# Fitting an antibody to a helical site on pyrophosphorylase

A helical surface that mixes charges, amides and small hydrophobic patches poses a chemical problem: a binder must cover the greasy parts while giving each polar group it buries a substitute for water. Here the target is pyrophosphorylase and the binder is an antibody Fv. All the complexes are computed models, and the outcomes drawn from them are predictions, not measurements.

Target: MMADRVLSTEEAKGAIRDIQRIINGGLTEQLQALDVNGKTLSDPNKWDGPLAHQFRSDTWPQTKAALEKAKTELEELQQQLTKIATNIFTAGGGS

Starting design: VH: EVQLVQSGAEVKKPGSSVKVSCKASGYTFEFFYLSWVRQAPGQGLEWMGVIYPLDDKTNYAQKFQGRVTITADESTSTAYMELSSLRSEDTAVYYCARARIGTLLVLAYWGQGTLVTVSS VL: NFMLTQPHSVSESPGKTVTISCTRSSGNIEIHLVQWYQQRPGSAPTTVIYEDNKRPSGVPDRFSGSIDSSSNSASLTISGLKTEDEADYYCQSSDYDSGIVVFGGGTKLTVL

Structure prediction before any mutation:
């Protein structure tokens, strides 16, 4: 009962730490590199043909839009994780 | 409000070590990368290294490898930079700087700086 | 490792526009994020541009950043110069794979 609550709190703290490590471990830098390489593959002077045409006209624009949205949502998640960590540490961390 | 408050100025002799502290407030200390940057008088900014306080992992600029140790104490929300085998060329203002959300390499908040003077 | 090269100084009159360049010696500058820092005498640096062209809250829109991939360089442009803009400006980039940070040598901006 008490032990189950404490274990659940520790698992939540661990998950929050893992999410923060992933997001702050270079995710923005990796998304920038992905965008630059997507632009390269969208340049018909560098890559052309039927598959390249589908990539630049459809696949990459959809992927780029999804990445921009995901980055915004991850920034919001990071702000919320500070509040979540404070609540968990305050509510369950000291007992 | 994010604040980084550093320890006071120090005067050291060649061959000794210095340990500068950086106390963080206004955010969850362990979740953000924290770098140390120095600036010799009249010179530019020089990155020394970084720590991720959540797991204490560090990365140091090659120039300082073997002389610099960066540590963090979650319980006091304080980072430390220790530089050993001091020389007169190590006279500088030393800054701590916290990374922006979602990055390790984008410095967003800076401490006030700590002057370390190494007199020959 | 790589270097970032900036002009040592630039000057311009109030109300005019100045551009400060930052050229990366190796590695594609476009892949690695570029920041710009302002430092007034006796003060810590503050960020005026991050991630190539983004402004932190409170930085006026007359500050802008750009990348020129053909010359492997970044630029900070300050329009409508004010005397308060007189400061040292540093570009910064990185090598994400090795996890290192490099600053440019700095540019002293004088507003005459």
């Amino acid at each position: 009962m008490m032990a189950d609550r404490v274990l659940s709190t520790e698992e939540a703290k661990g998950a929050i730490r893992d999410i923060q490590r992933i997001i702050n471990g270079g995710l923005t830098e990796q998304l920038q590199a992905l965008d630059v390489n997507g632009k390269t593959l969208s340049d018909p002077n560098k890559w052309d043909g039927p598959l390249a045409h589908q990539f630049r006209s459809d696949t990459w624009p959809q992927t780029k839009a999804a990445l921009e949205k995901a980055k915004t949502e991850l920034e919001e998640l990071q702000q919320q994780l500070t509040k979540i960590a404070t609540n968990i540490f305050t509510a369950g961390g000291g007992s | 409000e994010v604040q980084l408050v550093q320890s006071g100025a120090e005067v050291k002799k060649p061959g000794s070590s210095v340990k500068v502290s950086c106390k963080a407030s206004g955010y969850t200390f362990e979740f953000f990368y924290l770098s140390w940057v120095r600036q010799a008088p009249g010179q530019g900014l020089e990155w020394m290294g970084v720590i991720y306080p959540l797991d204490d992992k560090t990365n140091y600029a090659q120039k300082f490898q073997g002389r610099v140790t960066i540590t963090a104490d979650e319980s006091t929300s304080t980072a430390y930079m220790e530089l050993s085998s001091l020389r007169s060329e190590d006279t500088a203002v030393y800054y701590c700087a916290r990374a922006r959300i979602g990055t390790l390499l984008v410095l967003a908040y800076w401490g006030q700086g700590t002057l370390v003077t190494v007199s020959s | 490792n790589f270097m970032l090269t900036q002009p040592h100084s630039v000057s311009e009159s109030p109300g005019k526009t100045v551009t400060i360049s930052c050229t990366r010696s190796s590695g594609n500058i476009e892949i690695h994020l570029v920041q710009w820092y302002q430092q007034r005498p006796g003060s810590a640096p503050t960020t005026v541009i991050y991630e190539d062209n983004k402004r932190p809250s409170g930085v006026p829109d007359r500050f802008s950043g750009s990348i020129d991939s053909s010359s492997n360089s970044a630029s900070l442009t300050i329009s409508g110069l004010k005397t308060e803009d007189e400061a040292d400006y540093y570009c910064q980039s990185s090598d994400y794979d090795s996890g290192i940070v490099v600053f440019g040598g700095g540019t002293k901006l004088t507003v005459l």

H: and L: mark the binder's heavy and light chains, and target residues have no prefix. Numbering is sequential along each chain. Each variant is built on the running best, initially the starting design.

## H:F31Y + L:Y96R

Q: H:F31 in CDR-H1 lies against I16, Q20 and A85, its backbone hydrogen-bonded to N24. L:Y96 in CDR-L3 bonds to the G25 backbone and covers G26, E29 and Q30. Does this variant gain or lose affinity?

A: It is predicted to lose affinity, and no reliable pose emerges. A hydroxyl near hydrophobic residues or the loss of the light-chain ring could be responsible.

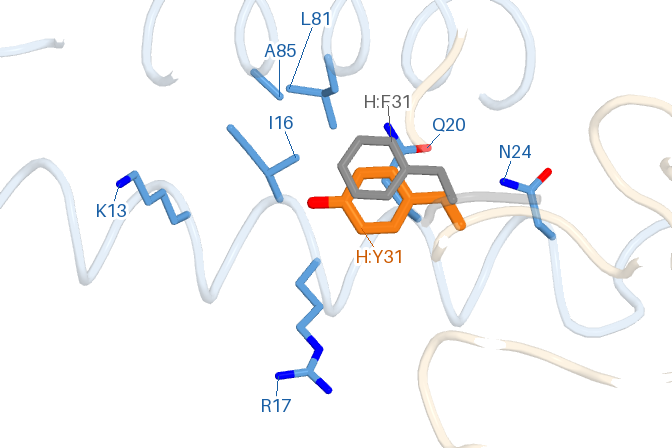
H:F31Y near I16, Q20, N24 and A85, with the old side chain gray, the new one orange and target residues blue. The close-ups each come from a single predicted structure, whose polar contacts are dashed; the text follows the consensus of the predictions, so the two can differ.

## H:L104P

Q: H:L104 in CDR-H3 rests on G25, and its backbone hydrogen-bonds to E29. How would binding shift with proline here?

A: It would likely weaken, and the modelled placement is uncertain. Proline lacks a backbone NH and restricts the loop, which may be costly in this sequence context.

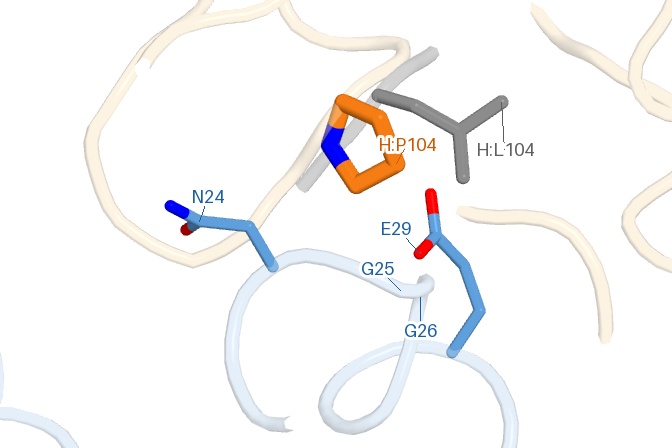
H:L104P beside G25, G26 and E29.

## H:T28V

Q: H:T28 in CDR-H1 only grazes T82. Does valine favour or disfavour binding?

A: It favours predicted binding, and H:T28V enters the running best. Valine settles against T82, although a salt bridge between framework residue H:E74 and R17 disappears. Exchanging a hydroxyl for a methyl probably improves nonpolar contact with little added bulk.

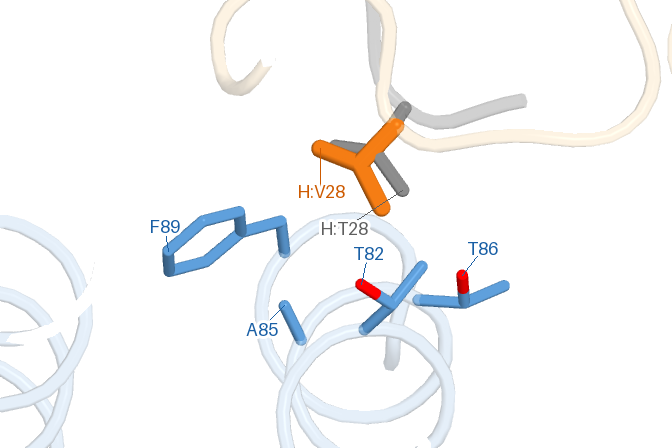
H:T28V near T82, A85, T86 and F89.

## H:T103Q

Q: H:T103 in CDR-H3 sits against the target's T28. Would glutamine make the antibody bind any differently from the running best?

A: Yes, far more weakly in the prediction, with no dependable pose. The longer side chain may not fit where the loop approaches the helix.

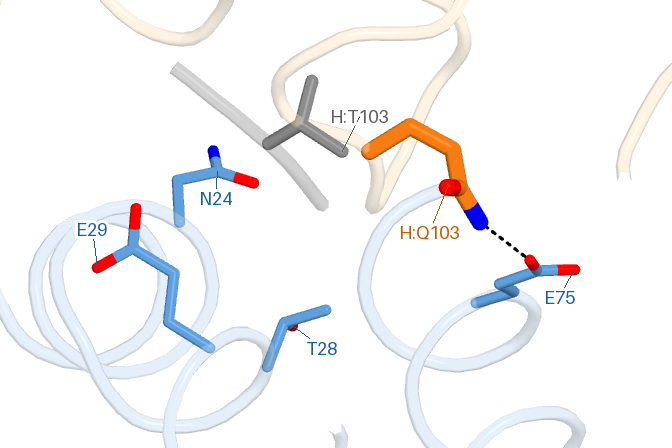
H:T103Q near N24, T28, E29 and E75.

## H:T103H

Q: Histidine puts a ring in place of the same threonine, against target T28. Is affinity gained or lost?

A: Much predicted affinity is lost, and the complex cannot be placed with confidence. A rigid imidazole may crowd a space that accommodates threonine.

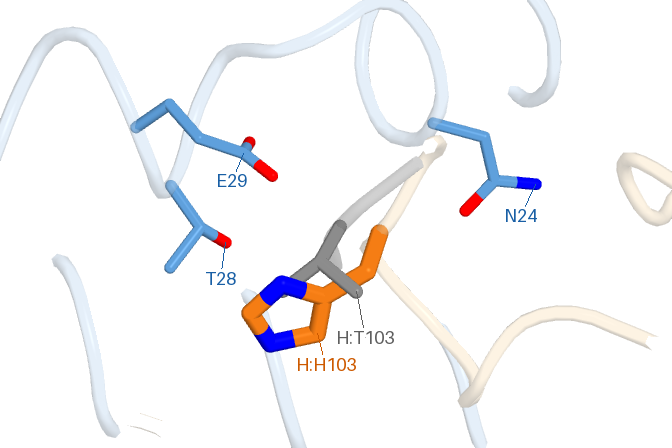
H:T103H beside N24, T28 and E29.

## H:V28Y

Q: H:V28 contacts T82. How would binding shift if it became tyrosine?

A: It is expected to weaken greatly. There is no trustworthy pose to inspect, but a large aromatic ring plausibly exceeds the room beside this helix.

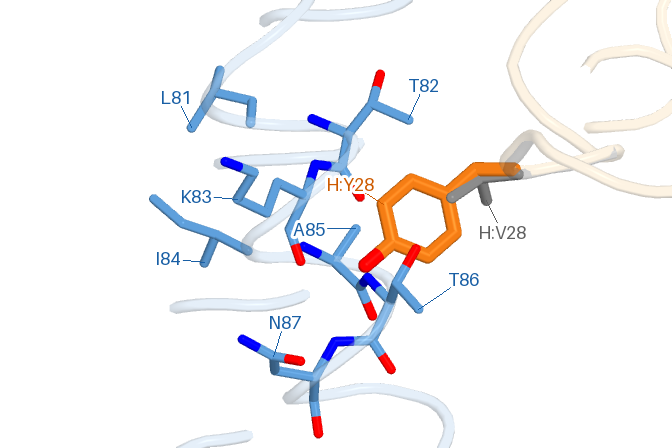
H:V28Y laid onto the earlier design's pose, near T82, A85 and T86.

## H:T103N

Q: Asparagine is closer in size to H:T103, the neighbour of target T28. Does it favour or disfavour binding?

A: It strongly disfavours computed binding, leaving the pose unresolved. Since glutamine, histidine and asparagine are all polar, polarity alone seems insufficient. Threonine's compact branched shape or its hydroxyl may be what matters.

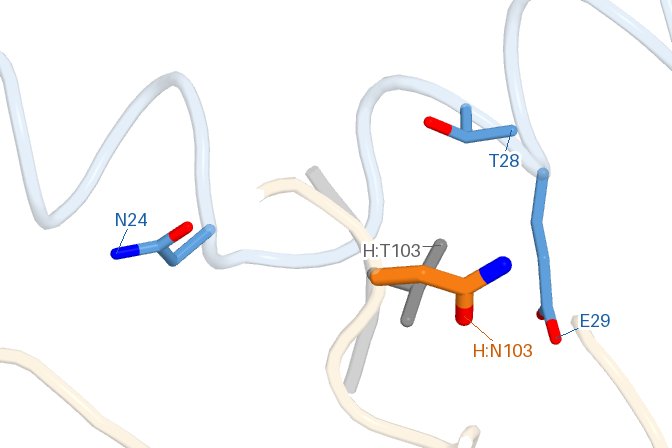
H:T103N beside N24, T28 and E29.

## L:E30L + L:Y96S

Q: L:E30 in CDR-L1 touches V36 and bonds through its backbone to Q32. L:Y96 bonds to the G25 backbone and covers G26 and E29. Would this pair change binding?

A: Yes, predicted binding is far weaker, with no credible arrangement of the complex. Serine probably cannot match tyrosine's reach, but leucine also removes a charge, and the effects cannot be separated.

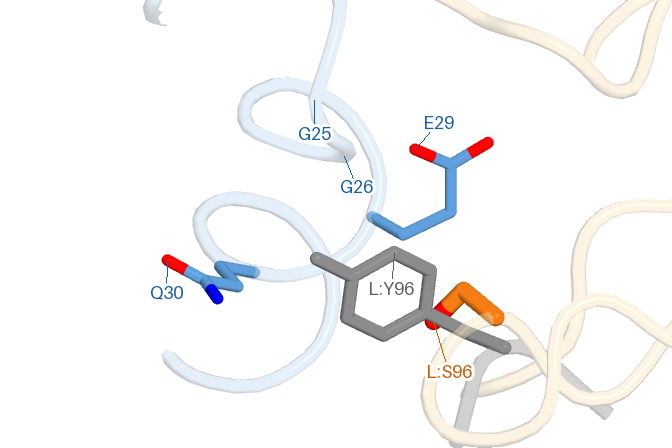
L:Y96S near G25, G26, E29 and Q30.

## H:F31N + H:I101F

Q: H:F31 now contacts I16, Q20, A85 and F89, while H:I101 in CDR-H3 lies along E75, Q78 and Q79. Does the variant gain or lose affinity?

A: It loses modelled affinity. H:N31 keeps only Q20 and the backbone bond to N24, while H:F101 reaches I23, N24, L74, E75 and Q78. Uncovering the hydrophobic patch may outweigh anything the new ring offers, though that ring could itself be unhelpful.

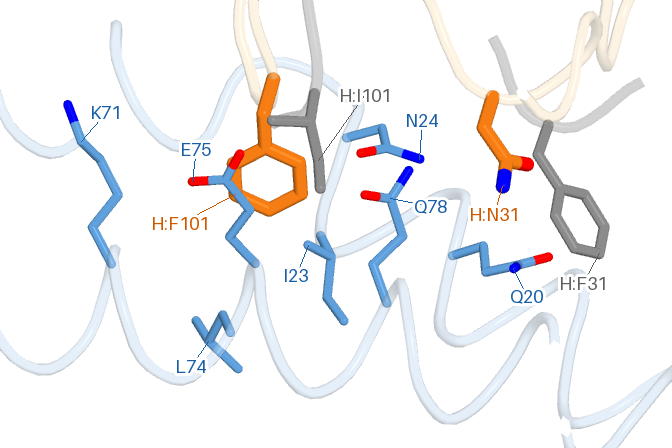
H:F31N + H:I101F among Q20, I23, N24, L74, E75 and Q78.

## H:I101Q + L:D52N

Q: H:I101 faces the polar E75, Q78 and Q79, and L:D52 in CDR-L2 just brushes Q32. How would binding shift with amides at both positions?

A: It is predicted to strengthen, and both mutations are carried forward. H:Q101 hydrogen-bonds to Q78 and the E75 backbone, while L:N52 remains marginal. Elsewhere, L:E30 gains a salt bridge to K39, but H:E30 loses one to R17, H:F31 leaves I16 and H:L54 leaves R21. Glutamine plausibly suits its polar neighbours, although removing the light-chain charge may also contribute.

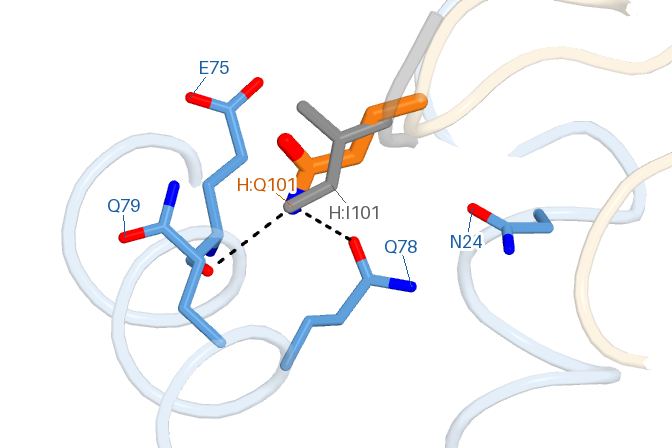
H:I101Q near N24, E75, Q78 and Q79.

## H:F32L + H:L104P

Q: H:F32 in CDR-H1 scarcely reaches N24, and H:L104 makes a backbone hydrogen bond to E29. Does this combination favour or disfavour binding?

A: It favours predicted binding and becomes the running best. H:L32 meets N24 and H:P104 rests on G25. New backbone-to-backbone bonds join H:G102 to L27 and H:T103 to N24, and H:F31 regains I16. In exchange, H:Q101 loses its E75 bond, H:T103 its packing against T28 and L:L33 its contact with E29.

Proline alone is unfavourable in the starting design, so context seems to matter. H:L32 or the intervening mutations may let the loop settle differently, or leucine may simply outweigh proline's cost.

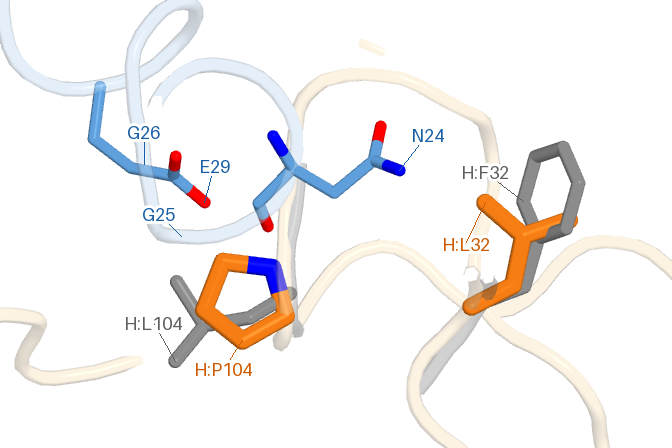
H:F32L + H:L104P beside N24, G25, G26 and E29.

## H:Y52F + L:I31R

Q: H:Y52 in CDR-H2 leans on R21, and L:I31 in CDR-L1 covers A33 and V36. Would this variant bind any differently?

A: No, predicted binding is essentially the same, so the running best stays. H:F52 keeps R21, while L:R31 keeps only A33. H:E30 bridges to R17, H:L54 meets R21 and L:L33 meets T28, but H:T103 loses its N24 bond. These gains and losses may cancel.

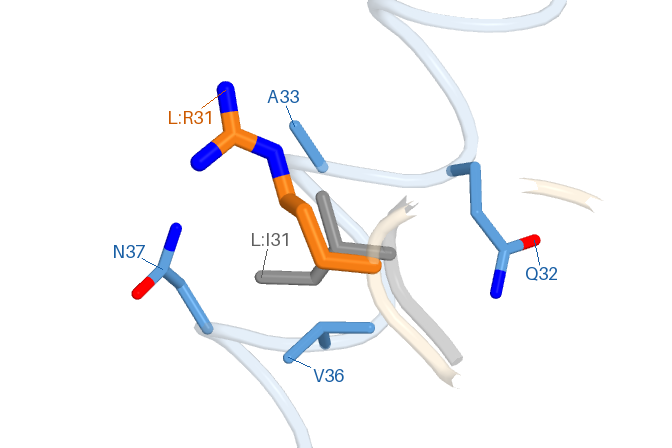
L:I31R near Q32, A33, V36 and N37.

## H:V28P

Q: H:V28 now makes only glancing contact with T82, T86 and S95. Does proline bring a gain or a loss of affinity?

A: The prediction is a loss. H:P28 sits against T82, but H:F31 trades I16 for R17 and L:Y96 loses its packing against G25. Proline's constrained backbone may displace neighbouring parts of CDR-H1.

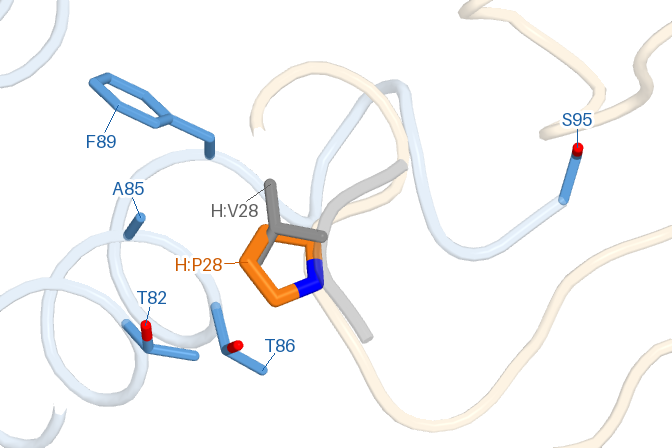
H:V28P near T82, T86, F89 and S95.

## H:Y52W + H:L54Q

Q: In CDR-H2, H:Y52 lies against R21 and H:L54 against R17. How would binding shift with a larger ring and an amide?

A: It is expected to weaken. Both residues keep their partners, H:E30 gains a salt bridge to R17, and L:Y96 loses its packing against G25. These contacts do not clearly explain the decline.

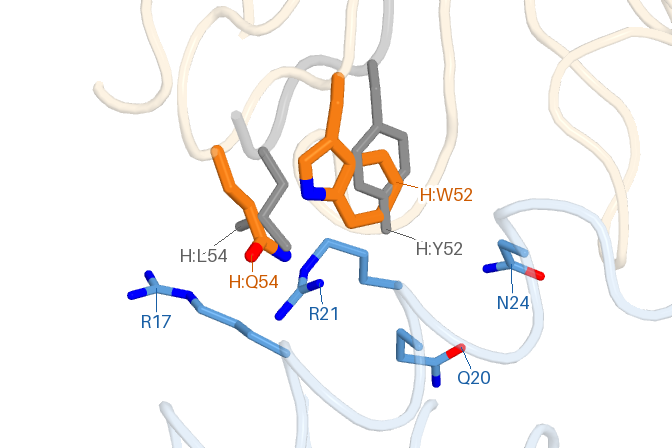
H:Y52W + H:L54Q beside R17, Q20, R21 and N24.

## H:L54E + L:E30I

Q: H:L54 touches R17. L:E30 contacts V36, bonds through its backbone to Q32 and forms a salt bridge with K39. Do these mutations favour or disfavour binding?

A: They disfavour computed binding. H:E54 keeps R17 and adds a salt bridge to R21, while L:I30 keeps Q32 and V36 but loses K39. The bridge from L:E51 to K71 and the packing of L:Y96 against G25 also go, and H:F31 trades I16 for R17. The new charge pair probably cannot repay these losses.

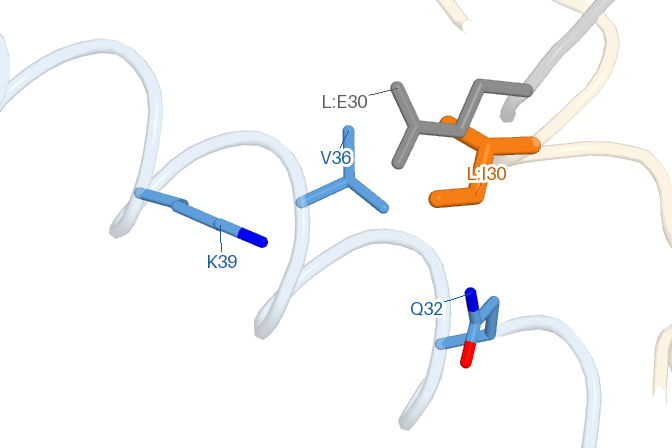
L:E30I near Q32, V36 and K39.

## H:T28V + H:F32L + H:I101Q + H:L104P + L:D52N

The overall best design carries these mutations. It is predicted to bind far better than the start, and its interface is modelled with moderate confidence.

Final design: VH: EVQLVQSGAEVKKPGSSVKVSCKASGYVFEFLYLSWVRQAPGQGLEWMGVIYPLDDKTNYAQKFQGRVTITADESTSTAYMELSSLRSEDTAVYYCARARQGTPLVLAYWGQGTLVTVSS VL: NFMLTQPHSVSESPGKTVTISCTRSSGNIEIHLVQWYQQRPGSAPTTVIYENNKRPSGVPDRFSGSIDSSSNSASLTISGLKTEDEADYYCQSSDYDSGIVVFGGGTKLTVL

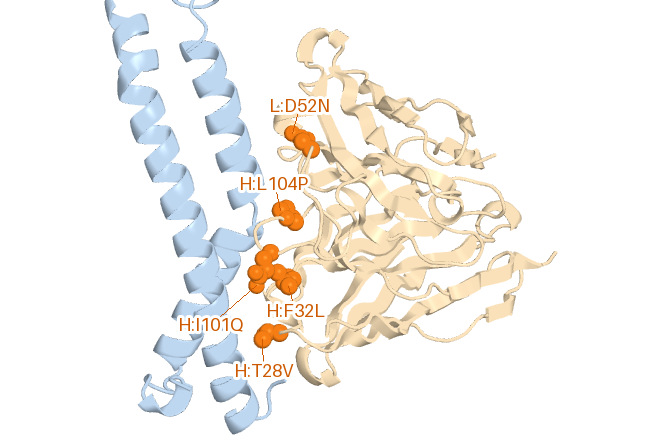
The whole final complex, with the target pale blue, the binder pale orange and side chains that differ from the start as orange spheres.

## What this target wants from a binder

The predictions favour a CDR-H3 that lies close to the stretch from N24 to E29. H:G102 supplies backbone hydrogen bonds, and H:T103 bonds to N24 and E29. The clearest side-chain lessons come from single mutations: keep threonine at H:103, avoiding glutamine, histidine and asparagine, and prefer a compact nonpolar valine at H:28 to threonine, proline or especially tyrosine.

Paired mutations give less certain guidance. They favour a polar H:Q101 beside Q78 together with L:N52, and H:L32 against N24 together with H:P104 against G25. That proline should not be assumed to help alone.

Around this centre, the favoured model keeps aromatic rings at H:F31 over I16, A85 and F89, at H:Y33 and L:Y96 near G25, and at H:Y52 against R21. Aliphatic H:L54 meets R17, and L:I31 covers A33 and V36. Acidic side chains answer the target's positive charges: H:D55 pairs with R21, L:E30 with K39 and L:E51 with K71. Avoid trading these established contacts for a new local one, since an added salt bridge or ring contact can accompany weaker predicted binding overall.